# Fitting a nanobody to a phage tail terminator

The target is a tail terminator from the Caudoviricetes, the tailed bacteriophages, and the sequence used here may be a single domain of it. The binding site combines short helices with neighboring loops and presents a mixture of hydrophobic, polar and charged side chains. All the structures and changes in binding described here come from computation, not experiment.

Target sequence: MPTFYTVDRLNLLSQGLVITTQHSGTCTSLLPEQMSVHGHRYLSIDLIAQWCPEDGNGRSAMIELVWELARQQIKPDTPSRLECMFGWRDLDTARTFRGAGEGTIYEVTCDDDSAFKADMNHLDVGGTIMDAATRASAYWMQFPSPRPRWEYLLKLPLTIGPAVD

Starting nanobody: QVQLQESGGGLVQAGGSLRLSCAASGQTRGIVMMGWFRQAPGKEREFVALIFLAFGVKYYADSVQGRFTISRDNAETTVYLQMNSLKPEDTAVYYCAADPDGDLLDEGWELYWGQGTQVTVSS

Residues are numbered sequentially along each chain, not by an antibody scheme. In the starting model, the nanobody's CDR2 loop lies against a target helix bearing His40, Arg41, Leu43 and Ser44. Its CDR3 loop runs from target Arg41 toward Ser60, Leu123 and Arg9, while its framework covers target Asn11 and Leu12. Each step makes one or two substitutions in the parent, the best design so far, and is judged against it.

## The target's His40 helix and its flanks

Step 1 combines F52L with D99N, and predicted binding is much weaker. In the parent, binder Phe52 rests against target Val37, His40 and Arg41, and binder Asp99 forms a salt bridge with that same arginine. Leucine offers less surface than an aromatic ring, and asparagine lacks the negative charge. Either change could loosen the hold on the helix, but the variant has no reliable modelled placement, so its contacts cannot be examined. The parent is kept.

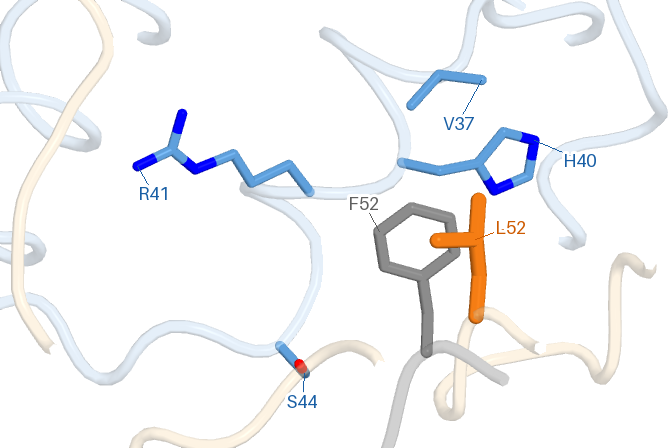
F52L beside target Val37, His40, Arg41 and Ser44, with the old side chain in gray, the new one in orange and target residues in blue. Each close-up shows one of several predicted models, with close polar atoms joined by dashes; the text counts only contacts that most of the models share.

In step 2, F55I is expected to help greatly. Binder Phe55 lies against target Leu43, whereas isoleucine keeps that contact and also meets His40. Nearby, binder Val57 shifts from target Gln22 to Ser24, and the backbone of binder Pro100 gains a hydrogen bond to target Arg41. A compact, branched side chain probably fits this face of the helix better than a broad ring. This variant becomes the parent.

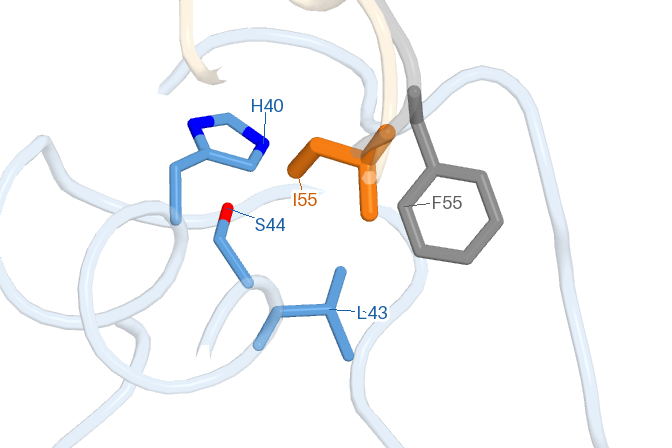
F55I with target His40, Leu43 and Ser44.

Step 3, V57Y with L105Q, is expected to hurt badly. Like the valine it replaces, binder Tyr57 touches target Ser24 and His40, and it adds hydrogen bonds to the target backbone from His23 to Gly25. However, binder Lys58 loses its backbone hydrogen bond to target Gln22, and Gln105 only grazes target Leu123, against which the leucine sat. Those losses may outweigh the new bonds, though neither substitution is tested alone. Both are discarded.

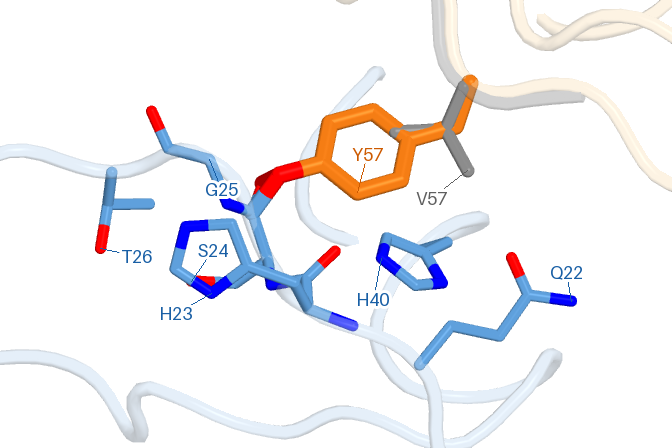
V57Y with target residues Gln22 through Thr26 and His40.

With D99W and L105K in step 4, predicted binding is again far weaker. Binder Trp99 settles against target Leu10 and Leu12, and the salt bridge to Arg41 is gone. Binder Lys105 reaches target Met120 and bonds to the backbone of Leu123, but brings a charge to a hydrophobic patch. Leaving the arginine without its partner and placing lysine among nonpolar groups are both plausible costs. The parent stands.

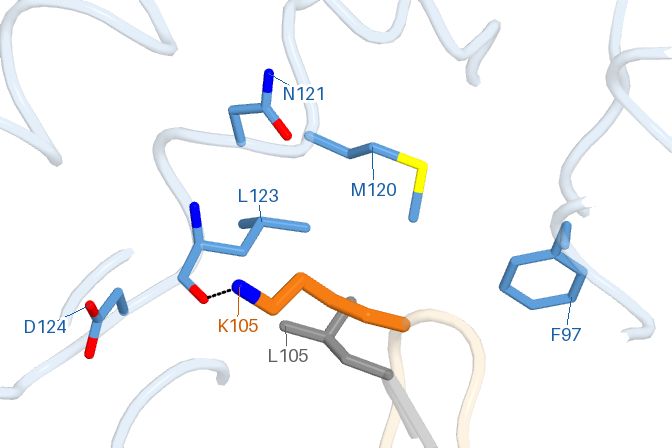
L105K with target Phe97, Met120, Asn121, Leu123 and Asp124.

## CDR1 and CDR3 around target Gln50

Step 5 makes D101N, and predicted binding is essentially unchanged. Binder Asn101 keeps the aspartate's contact with target Gln50 and adds a hydrogen bond to it, while binder Pro100 loses its backbone bond to target Arg41. The charge at position 101 appears dispensable, but removing it brings no clear gain, and the substitution is not adopted.

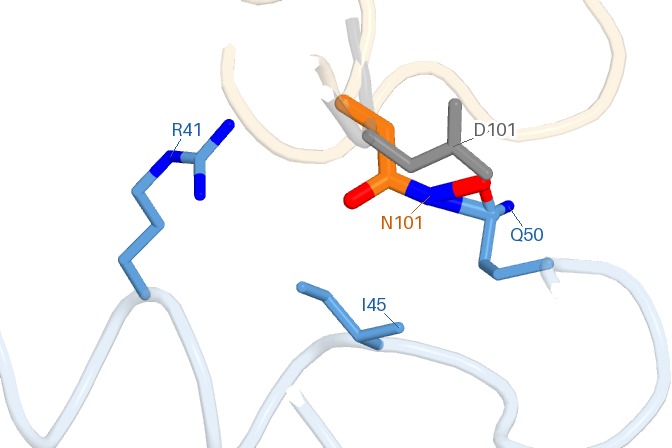
D101N with target Arg41, Ile45 and Gln50.

D101P and E107Y, paired in step 6, are expected to make little difference. Binder Pro101 gives up target Gln50 and only brushes Asn57. Binder Tyr107 retains the glutamate's contact with target Phe97, extends to Thr96 and forms a hydrogen bond with Arg149. A gain at one position may offset a loss at the other, or both may simply be tolerant. Neither is carried forward.

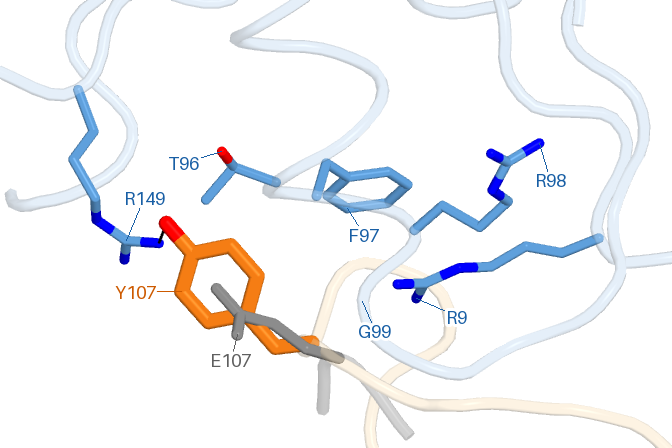
E107Y with target Arg9, Thr96, Phe97, Arg98, Gly99 and Arg149.

Step 7 introduces G30H and V32M into CDR1, and predicted binding is weaker. Binder His30, like the glycine before it, has only a glancing encounter with the target. Binder Met32 keeps the valine's contact with target Ile45 but exchanges Arg41 for Asn57, and binder Pro100 also loses its bond to Arg41. The added bulk may disturb the loops around that arginine, although the two substitutions cannot be separated. The parent is retained.

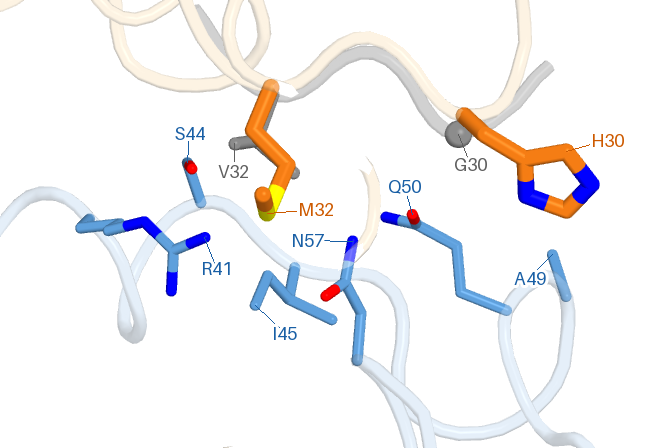
V32M and G30H with target Arg41, Ser44, Ile45, Ala49, Gln50 and Asn57.

In step 8, R29K leaves predicted binding about the same. Binder Arg29 only skims target Ala49 and Gln50, and lysine only skims Gln50. Exchanging positive side chains at the fringe of an interface often matters little, and the arginine stays.

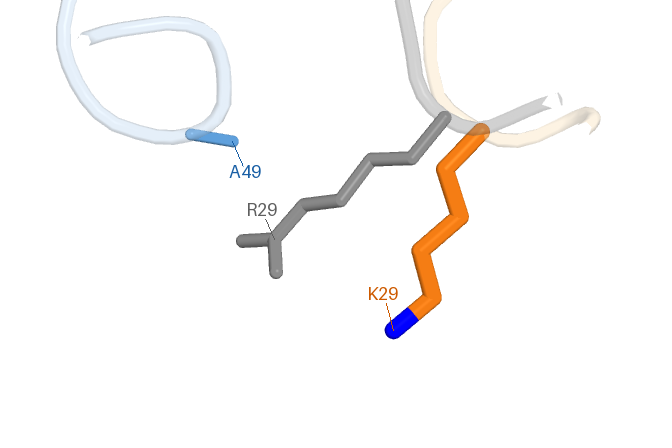
R29K near target Ala49.

## CDR2 and CDR3 from target His40 to Ser60

Step 9 pairs F52V with W109F and is expected to hurt severely. Binder Phe52 in the parent spans target Val37, His40, Arg41 and Ser44, but valine reaches only His40. Binder Phe109 preserves the tryptophan's contacts with target Arg9 and Leu10, and adds Arg41 and a main-chain hydrogen bond with Glu102. The shrunken footprint at position 52 is the likelier cause, though this is an inference from a double substitution. The pair is dropped.

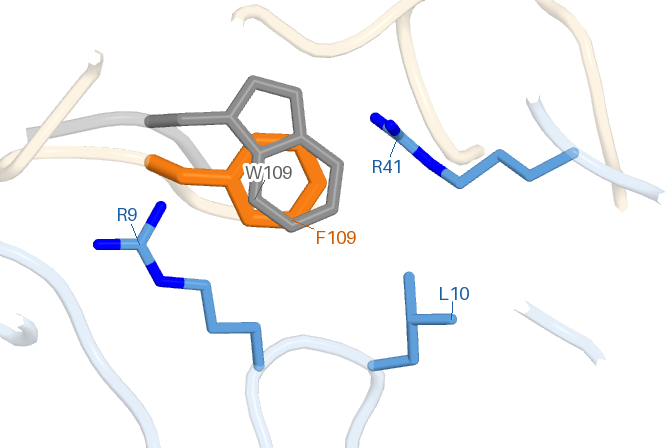
W109F with target Arg9, Leu10 and Arg41.

Predicted binding is much weaker in step 10, which combines I55V and D99N. Valine shortens the binder side chain that meets target His40 and Leu43, and asparagine removes the charge opposite target Arg41. No dependable arrangement of the complex emerges, so there are no new contacts to compare. All three variants lacking binder Asp99 fare very poorly, which suggests that its salt bridge matters, but each carries a second substitution. The parent remains.

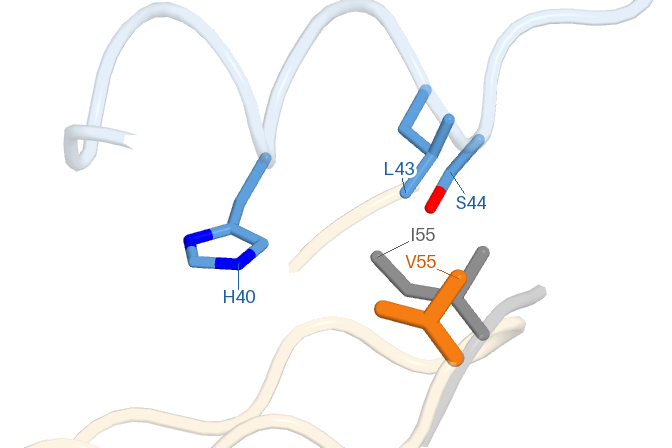
I55V with target His40, Leu43 and Ser44.

Step 11, G30S with D103P, has no clear effect on predicted binding. Binder Ser30 makes no lasting contact where glycine made hardly any. Binder Pro103 cannot keep the aspartate's hydrogen bond to target Ser60, and the backbone bonds from binder Gly102 and Leu104 to target Arg41 and Tyr42 also disappear. The contacts do not explain why these losses cost so little. Neither substitution is kept.

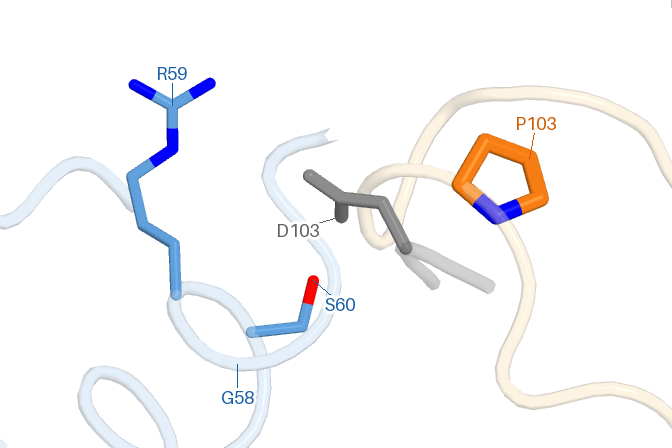
D103P with target Gly58, Arg59 and Ser60.

L104I, in step 12, is expected neither to help nor to hurt appreciably. Binder Leu104 leans on target Tyr42 and bonds to it through the backbone, whereas isoleucine makes the same kinds of contact with Ser60 instead. The two hydrophobic isomers seem to trade comparable interactions, and leucine is retained.

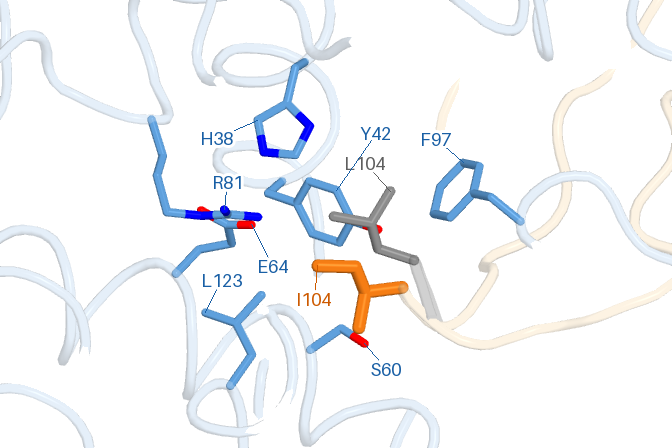
L104I with target His38, Tyr42, Ser60, Glu64, Arg81, Phe97 and Leu123.

## The target loops bearing Glu102 and Ile45

Step 13 combines G108Q with W109F, and predicted binding is stronger. Binder Gln108 lightly touches target Arg98, Ala100 and Gly101, where glycine had no steady partner. Binder Phe109 stays against target Arg9 and Leu10 and gains a main-chain hydrogen bond with Glu102. Elsewhere in CDR3, the backbone bonding to target Arg41 passes from binder Pro100 and Gly102 to Asp101.

The smaller ring may let the loop lie closer to the target, and glutamine may restrain a backbone that glycine left flexible, but the credit belongs to the pair. The result also makes F52V the stronger suspect in step 9. Both substitutions enter the parent.

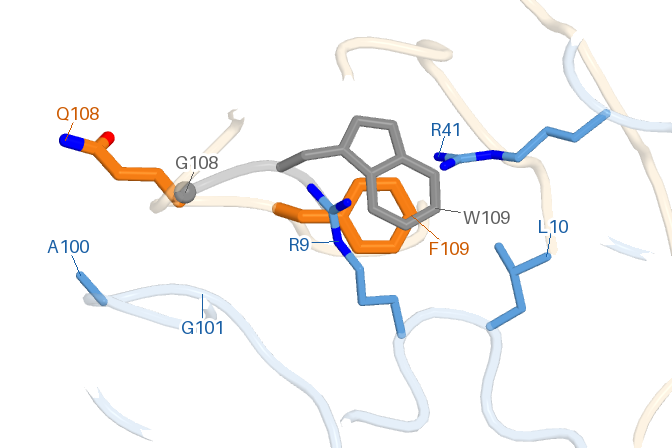
W109F and G108Q with target Arg9, Leu10, Arg41, Ala100 and Gly101.

In step 14, A54L together with E110R is expected to help. Binder Ala54 touches only target Ser44, while leucine extends to Ile45 and Asp46 and adds a backbone hydrogen bond to Ser44. Binder Glu110 sits close to target Glu102, a pairing of like charges that arginine turns into a salt bridge. Binder Glu107 also gains a salt bridge with target Arg149. Fuller packing and better charge matching are both reasonable explanations, and their shares are unknown. This variant becomes the parent.

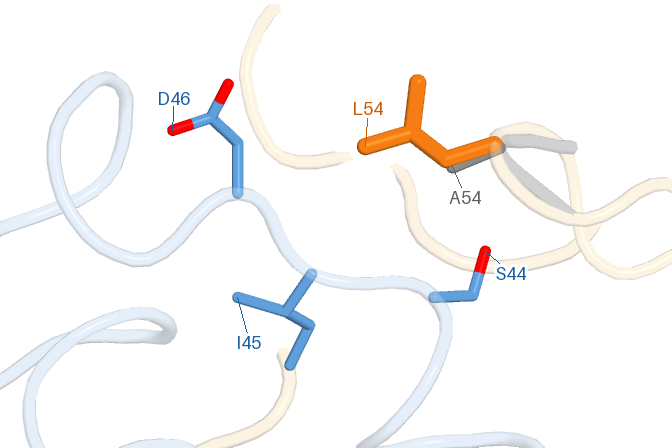
A54L with target Ser44, Ile45 and Asp46.

Step 15 tries R29K on this parent, and predicted binding scarcely moves. Binder Arg29 grazes target Ala49, whereas Lys29 forms a backbone hydrogen bond to Gln50. Meanwhile, the salt bridge between binder Glu107 and target Arg149 is lost. As in step 8, either basic residue seems to serve, and arginine is kept.

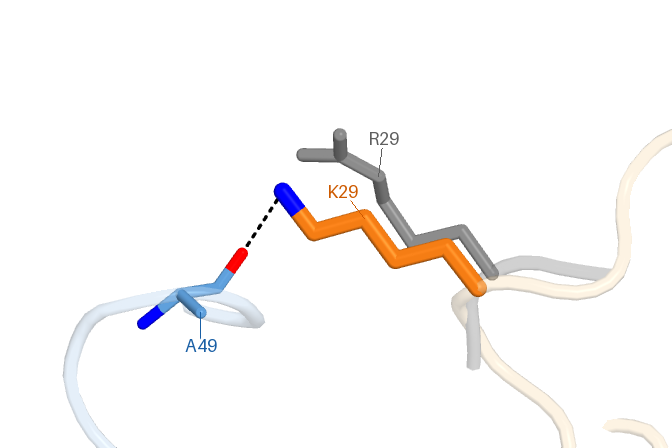
R29K near target Ala49.

## The assembled interface

The best design is the product of step 14, carrying A54L, F55I, G108Q, W109F and E110R. Its predicted binding is much stronger than that of the starting nanobody, and its interface is modelled with confidence.

Final nanobody: QVQLQESGGGLVQAGGSLRLSCAASGQTRGIVMMGWFRQAPGKEREFVALIFLLIGVKYYADSVQGRFTISRDNAETTVYLQMNSLKPEDTAVYYCAADPDGDLLDEQFRLYWGQGTQVTVSS

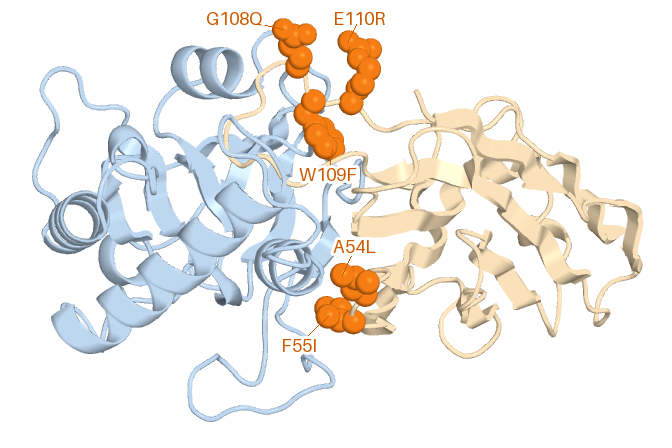
The whole final complex, with the target in pale blue, the binder in pale orange and side chains that differ from the start as orange spheres.

## What the target asks of a binder

The predictions favor close coverage of the target surface from His40 to Ile45. The clearest evidence is for isoleucine over phenylalanine at binder position 55, against target His40 and Leu43. Paired substitutions point to a broad aromatic ring at 52 and leucine at 54. Binder Tyr59 and the framework residues covering target Leu12 contribute contacts but are untested.

In CDR3, the favored pattern is aspartate at 99 opposite target Arg41 and arginine at 110 opposite target Glu102. Phenylalanine at 109, accompanied by glutamine at 108, suits target Arg9 and Leu10. Binder positions 29, 101 and 104 accept conservative exchanges with little predicted effect.

The predictions argue against shrinking binder residue 52, removing the charge at 99, making 105 polar, or adding bulk at 57 or at 30 and 32 together, although each warning rests on double substitutions. They also suggest that extra hydrogen bonds are a poor bargain when they come at the expense of existing packing or charge pairing.